The starting design was a 115-residue nanobody (VHH) that took up no reliable position on its target, the epsilon chain of a bacterial ATP synthase. All the structures and binding outcomes described here were predicted by computation, and none was measured.

Target sequence: MFVLNLVTPEKKLVTELEVDEVIVPAHKGQLDILPGHAPLMTTLATGILKYRAKGGTELQTVVVSWGYCEVHPDGVVILAEIAESLEEIDHERAQAQVKKAKQALLDPLLESDQIEMFQHKLERAQARLEALGAQEKDTLH

Starting nanobody: QLQLVESGGGLVQAGGSMRLSCAASRNSRDYYMGWHRQAPGKQRELVAKIFGGITFYADSVKGRFTISRDNTKNTVYLQMNSLKVEDTAVYYCAAFNFITREEYWGQGTQVTVSS

Computed backbone of the complex, before any changes:
């Protein structure tokens, strides 16, 4: 049995779900995790996580930010500050967040920690838009 | 800085029960909290950990130990039942902030299980 748990401080997005595949945006690149994967621990980049329930054909899409992944013989644990299903993403808000972050990054007097903060906000909002674009593509079938 | 204060350790007979507590000095909701133990001459090993209501246990303690968390008290508990002599160790509370990657440890509390 190989299960996925995906949680944030606020919610349990996925609990004890038996899965055939988990695709994570690992720090060093995309990682495809199948049952039998060697144990590992890694941080996650801001991006798109996908998973497929055992016996299912659909990949579910989740936007994650500031994430952490543990792979065990019994499954995968994903911890994240933010984890959002497609239903939770507001397209207009994500577009506004991109615009706002880009505008903030134009300030030449930003300190390095402020630059990192706005870059992170931009990456997160862009991941939200990318996820919605993938959803639109899937629904046109 | 997060400080962790453990309590509840001591001497217990095999087959008995004991509850460890770990109080955090401030809001610890964003932390992956857990218990590790180190027996004499052995490496420190994970016992149990909890985040967002999701728990993990070492195989050696599954079904006997229960980790739980009270976010209103910033406290993590380890309920230890059916204790065995091999459970004898110093038990450490640990907190990991996976966002900042900061790691915090308590000073440890001795648990001794006598036959």
């Amino acid at each position: 049995m190989f299960v996925l748990n995906l949680v944030t401080p606020e919610k349990k997005l996925v609990t004890e779900l038996e899965v055939d595949e988990v695709i994570v945006p690992a720090h060093k690149g995309q990682l495809d995790i199948l049952p039998g994967h060697a144990p590992l621990m890694t941080t996650l980049a801001t991006g798109i996580l996908k998973y497929r329930a055992k016996g299912g054909t659909e990949l579910q899409t989740v936007v994650v930010s500031w994430g952490y992944c543990e792979v065990h013989p019994d499954g995968v644990v994903i911890l994240a500050e933010i984890a959002e299903s497609l239903e939770e993403i507001d397209h207009e808000r994500a577009q506004a967040q991109v615009k706002k972050a880009k505008q903030a990054l134009l300030d030449p007097l930003l300190e390095s920690d402020q630059i990192e903060m706005f870059q992170h906000k931009l990456e997160r909002a862009q991941a939200r838009l990318e996820a919605l674009g993938a959803q639109e593509k899937d629904t046109l079938h | 800085q997060l400080q962790l204060v453990e309590s509840g350790g001591g001497l217990v007979q095999a087959g008995g029960s004991m509850r460890l507590s770990c109080a955090a000095s401030r809001n610890s909701r964003d932390y992956y909290m857990g218990w590790h133990r180190q027996a004499p001459g052995k490496q420190r090993e994970l016992v149990a950990k909890i985040f967002g209501g999701i728990t993990f246990y070492a195989d050696s303690v599954k079904g006997r130990f229960t980790i739980s968390r009270d976010n209103t008290k910033n406290t993590v508990y380890l309920q230890m039942n059916s204790l065995k002599v091999e459970d004898t160790a110093v038990y450490y509370c640990a907190a990991f902030n996976f966002i900042t990657r900061e790691e915090y440890w308590g000073q440890g509390t001795q648990v001794t299980v006598s036959s």

Residues are numbered sequentially along each chain, without an antibody numbering scheme. Every mutation was made in the nanobody, and each variant was built from and compared with the template, the best design up to that point.

The first variant combined Arg29 to Ser in CDR1, Phe56 to Gly in CDR2, and Phe96 to Tyr and Phe98 to Tyr in CDR3. With the starting position uncertain, no contacts could be assigned to the old residues. Together the mutations were predicted to diminish binding, and they were set aside. This variant could not be placed reliably either, so its contacts offered no explanation.

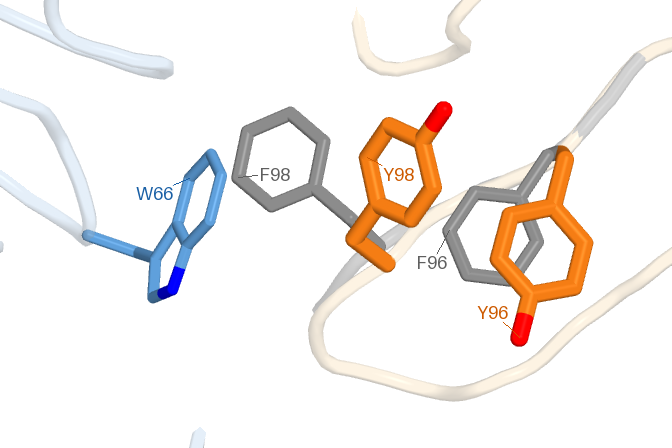
Phe98 to Tyr and Phe96 to Tyr are shown near target Trp66, with the old binder laid onto the new pose, old side chains in gray, new ones in orange and target residues in blue. Only one of the repeated predictions is pictured each time, with dashes for its possible hydrogen bonds; a bond that most other predictions lack is treated as absent in the text.

The next variant changed only Phe56 to Ile, at a CDR2 position that still had no assignable partner. The modelled interface improved, and this variant became the template. The nanobody now adopted a defined position against the target's strands, with Ile56 resting on target His72. A compact aliphatic side chain probably fitted this spot more easily than an aromatic ring while still covering nonpolar surface.

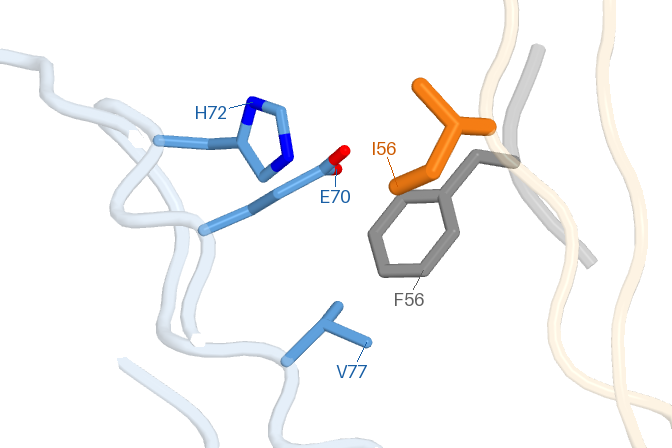
Phe56 to Ile is shown with target Glu70, His72 and Val77.

Lys49 in CDR2, which formed a salt bridge with target Glu70, was then changed to Asn. This mutation was expected to hurt badly, and Lys49 stayed. The variant lost its defined position on the target. Asparagine is shorter than lysine and uncharged, which suggested that the site needed a positive charge with enough reach to meet the glutamate.

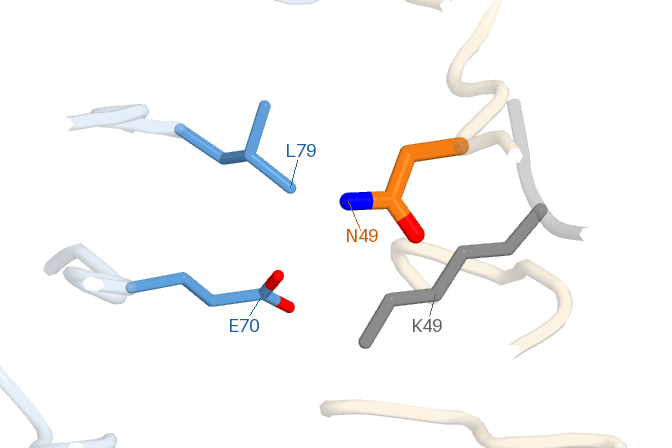
Lys49 to Asn is shown with target Glu70 and Leu79.

In CDR3, Phe96 lay against target Tyr68, and Phe96 to Tyr added a hydroxyl to its ring. The change was predicted to diminish binding and was not kept. Tyr96 still met target Tyr68, but a salt bridge between binder Arg29 and target Glu10 disappeared. Accommodating the hydroxyl may have shifted the nanobody, although the local contacts did not reveal a cause.

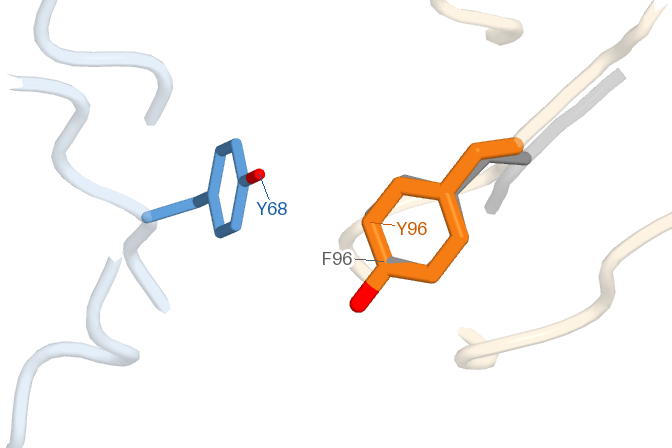
Phe96 to Tyr is shown beside target Tyr68.

Further along CDR3, Ile99 to Tyr replaced a side chain that touched target Trp66 and Glu81. The modelled interface deteriorated sharply, so the template kept Ile99. No dependable arrangement emerged for the variant. A plausible reading was that a broad, rigid ring could not fit the space that had accepted isoleucine.

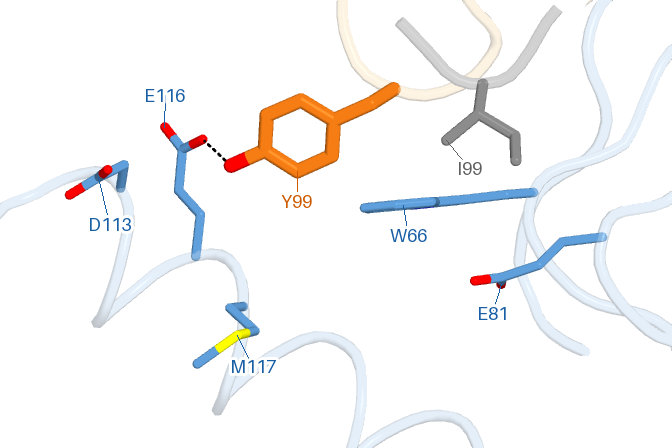
Ile99 to Tyr is shown with target Trp66, Glu81, Asp113, Glu116 and Met117.

Another variant combined Tyr32 to Gln in CDR1, Lys49 to His in CDR2, and Phe98 to Leu and Arg101 to Tyr in CDR3. Tyr32 had lain against target Tyr68, Glu70 and Leu79, hydrogen bonding to the same glutamate that paired with binder Lys49. Phe98 had covered target Tyr68, Leu79 and Ala80, whereas Arg101 only grazed target Thr43.

The set was predicted to diminish binding greatly and was dropped. The nanobody again had no settled position. Losing two aromatic rings and altering both polar partners of target Glu70 probably undermined the center of the interface, but no single mutation could be blamed.

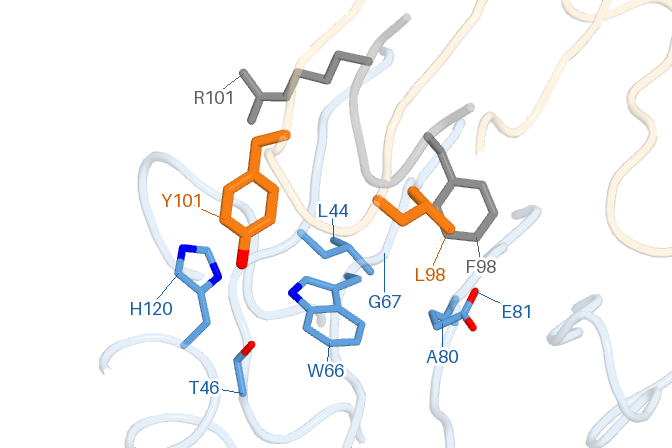
Phe98 to Leu and Arg101 to Tyr are shown with target Leu44, Thr46, Trp66, Gly67, Ala80, Glu81 and His120.

Gly52 to Asn added a side chain in CDR2, where glycine had made only glancing contact with target Val7 and Lys12. The mutation was predicted to boost binding substantially and was carried into the template. Asn52 leaned on target Lys12 and hydrogen bonded to the backbone of target Thr8. Elsewhere, binder Arg29 gained a hydrogen bond to the backbone of target Pro9, and binder Arg101 settled against target Thr43. A short amide is well suited to pairing with exposed backbone, and here it probably anchored CDR2 beside the turn between two target strands.

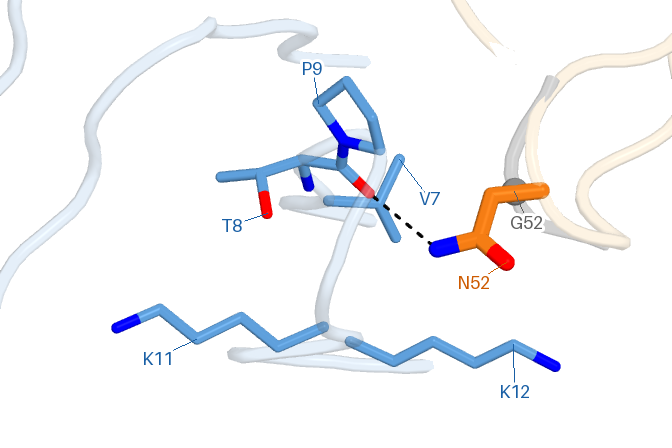
Gly52 to Asn is shown with target Val7, Thr8, Pro9, Lys11 and Lys12.

The following variant joined Arg29 to Asn and Asp30 to Arg in CDR1 with Ile54 to Val in CDR2 and Ile99 to Lys in CDR3. Arg29 had bonded to the backbone of target Pro9 and paired with target Glu10, while Asp30 rested on that proline. Ile54 had covered target Asn5, Val7 and Val77, and Ile99 had touched target Trp66 and Glu81.

The combination was expected to help, and all four mutations entered the template. Asn29 merely brushed target Pro9, but Arg30 lay against it and formed salt bridges with target Glu10 and Glu81. Val54 kept the partners of the old isoleucine, and Lys99 retained target Trp66. Binder Asn52 gained a hydrogen bond to the backbone of target Lys11, while binder Arg101 lost its packing against target Thr43. Exchanging a negative charge for a positive one near the glutamates was a plausible source of the gain, though it was not tested alone.

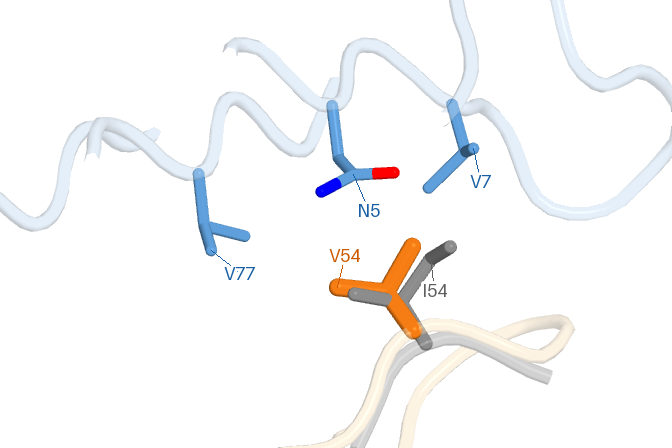
Ile54 to Val is shown with target Asn5, Val7 and Val77.

Asn29 to Arg then reversed one of those mutations, replacing the residue that brushed target Pro9. Predicted binding was essentially unchanged, and the template kept Asn29. Arg29 recovered its salt bridge with target Glu10, and binder Arg101 returned to target Thr43. With binder Arg30 already engaging that glutamate, another arginine may have had little to add.

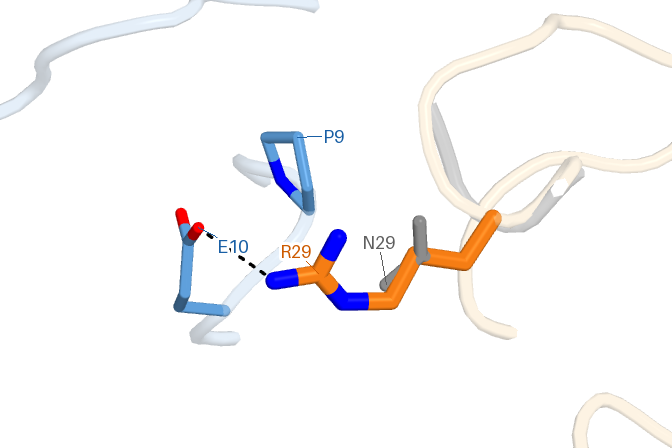
Asn29 to Arg is shown with target Pro9 and Glu10.

Ile56, which by now touched both His72 and Val77 of the target, was changed to Leu. The modelled interface neither improved nor deteriorated appreciably, so Ile56 remained. Leu56 kept the contact with target His72 but not with Val77, and binder Arg101 again met target Thr43. The site seemed to accept a medium aliphatic side chain with either pattern of branching.

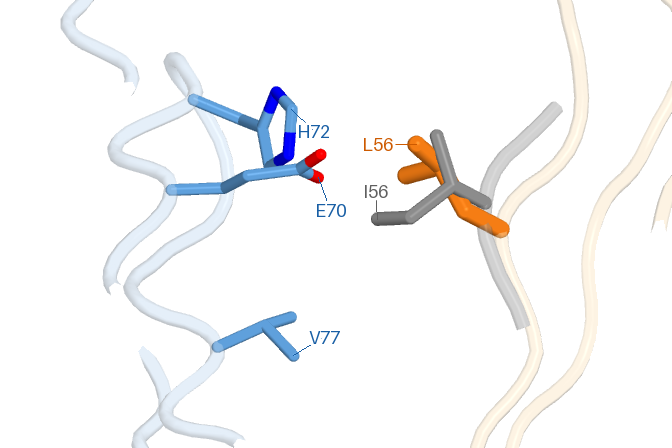
Ile56 to Leu is shown with target Glu70, His72 and Val77.

Lys99 to Met removed the charge from the CDR3 residue lying against target Trp66. The mutation was expected to make little difference and was not adopted. Met99 touched target Trp66 and Glu81, and binder Arg101 gained contact with target Thr43. Lysine and methionine both offer a slender, flexible chain, so shape probably mattered more here than charge, in keeping with the earlier result for tyrosine.

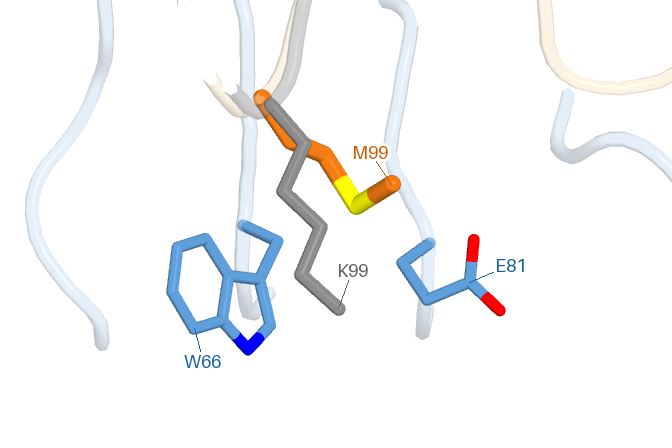
Lys99 to Met is shown with target Trp66 and Glu81.

Back in CDR1, Asn29 to Tyr put a ring where the template only skimmed target Pro9. Binding was predicted to stay about level, and the template was retained. Tyr29 made fuller contact with the proline, and binder Arg101 once more reached target Thr43. Since asparagine, arginine and tyrosine fared alike, binder position 29 appeared to be a tolerant site where extra contact brought no clear benefit.

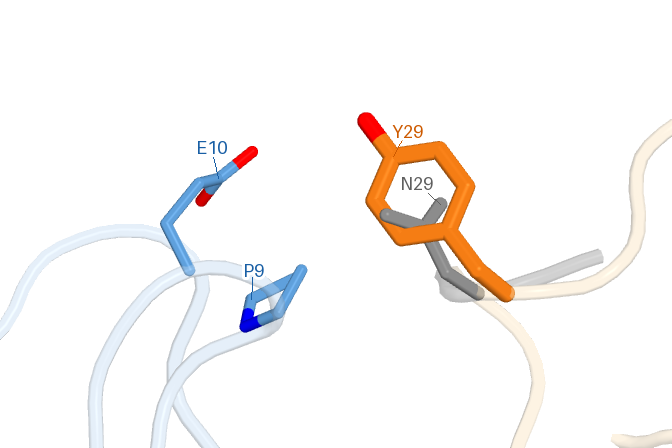
Asn29 to Tyr is shown with target Pro9 and Glu10.

Phe51 in CDR2 was nestled against target Val7, Thr8, Pro9 and Leu79, and the next variant changed it to Met. A steep fall in binding was predicted, so Phe51 was kept. The variant could no longer be positioned with any certainty. Methionine is also hydrophobic, which suggested that this patch depended on the flat, rigid surface of the ring as well as on its nonpolar character.

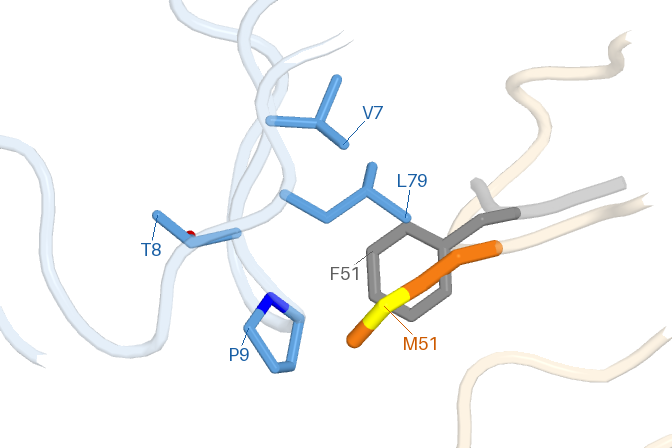
Phe51 to Met is shown with target Val7, Thr8, Pro9 and Leu79.

A further variant carried Asn29 to Thr, Arg30 to Gly and Tyr32 to Trp in CDR1, with Ile56 to Phe in CDR2. In the template, Asn29 grazed target Pro9, while Arg30 lay on it and paired with target Glu10 and Glu81. Tyr32 contacted target Tyr68, Glu70 and Leu79, and Ile56 met target His72 and Val77.

The modelled interface deteriorated, and none of the four was kept. Thr29 and Gly30 scarcely reached target Pro9, and the arginine's salt bridges were gone. Trp32 preserved the hydrogen bond to target Glu70 and the contact with Leu79, but traded target Tyr68 for Val77. Phe56 touched only target His72. A new salt bridge from binder Lys99 to target Glu81, and packing of binder Arg101 against target Thr43, did not make up the difference. The lost charge pairs and the bulkier rings could each have contributed, and their effects could not be separated.

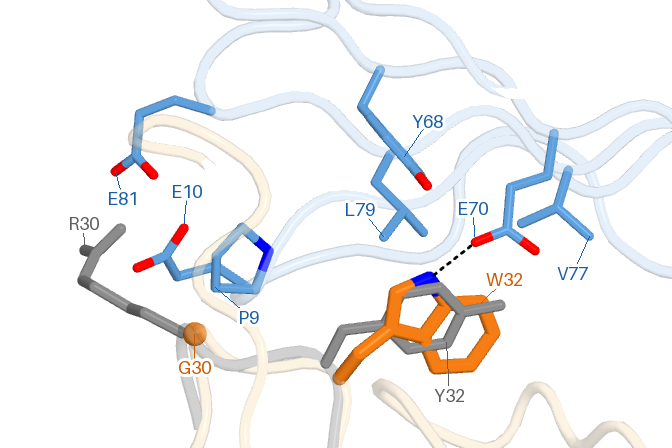
Tyr32 to Trp and Arg30 to Gly are shown with target Pro9, Glu10, Tyr68, Glu70, Val77, Leu79 and Glu81.

Asn52 to Tyr replaced the CDR2 amide that touched target Val7 and Lys12 and hydrogen bonded to the backbone of target Thr8 and Lys11. The mutation was expected to hurt severely and was rejected. Tyr52 lay against target Pro9 and Glu10 instead, without the backbone bonds. Binder Phe98 gained contact with target Glu81, as did binder Arg101 with target Thr43, but added packing apparently could not replace a well-placed polar anchor.

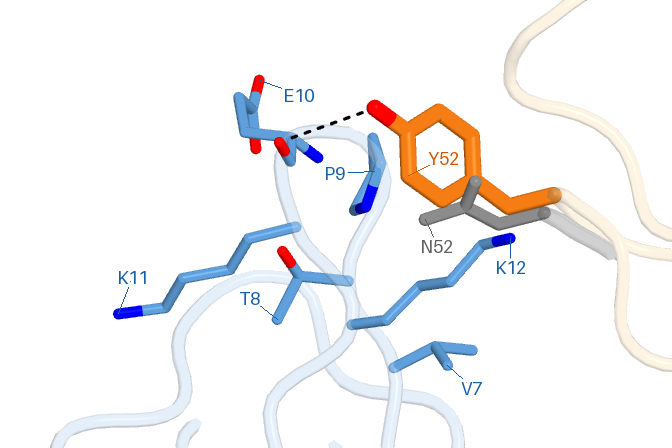
Asn52 to Tyr is shown with target Val7, Thr8, Pro9, Glu10, Lys11 and Lys12.

The best design overall was therefore the template carrying Arg29 to Asn, Asp30 to Arg, Gly52 to Asn, Ile54 to Val, Phe56 to Ile and Ile99 to Lys. It was predicted to bind far better than the starting nanobody, and its interface was modelled with confidence.

Final nanobody: QLQLVESGGGLVQAGGSMRLSCAASRNSNRYYMGWHRQAPGKQRELVAKIFNGVTIYADSVKGRFTISRDNTKNTVYLQMNSLKVEDTAVYYCAAFNFKTREEYWGQGTQVTVSS

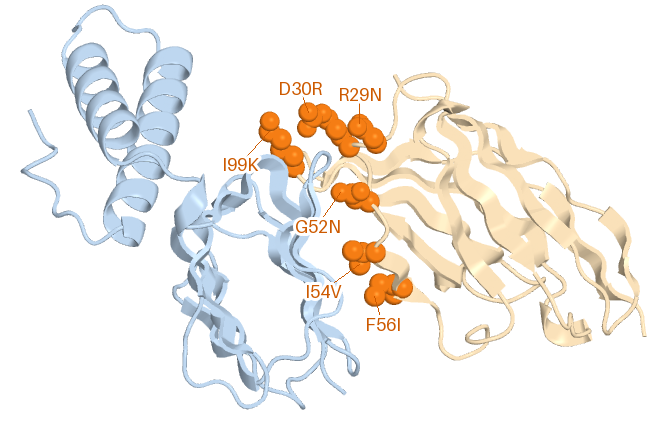
The whole final complex is shown with the target in pale blue, the binder in pale orange and the side chains that differ from the start as orange spheres.

Against this target, the predictions favored an aromatic core laid across the strands. Binder Phe51 covered target Val7, Thr8, Pro9 and Leu79, while binder Tyr32, Phe96 and Phe98 gathered around target Tyr68. Modest aliphatic side chains suited the neighboring surface, with Val54 against target Asn5, Val7 and Val77, and Ile or Leu at position 56 against target His72.

Around that core, the predictions favored a short amide at binder position 52 to bond with the target backbone, and positive side chains facing the target's acids. Binder Lys49, paired with target Glu70, had the most direct support among these charges. Binder Arg30, paired with target Glu10 and Glu81, was tested only in combinations, and framework Lys62, paired with target Asp74, was never varied. Binder position 29 tolerated varied chemistry, and position 99 accepted Lys or Met alike. The changes predicted to be worth avoiding were asparagine in place of Lys49, methionine in place of Phe51, and tyrosine at binder position 52, 99 or, less severely, 96.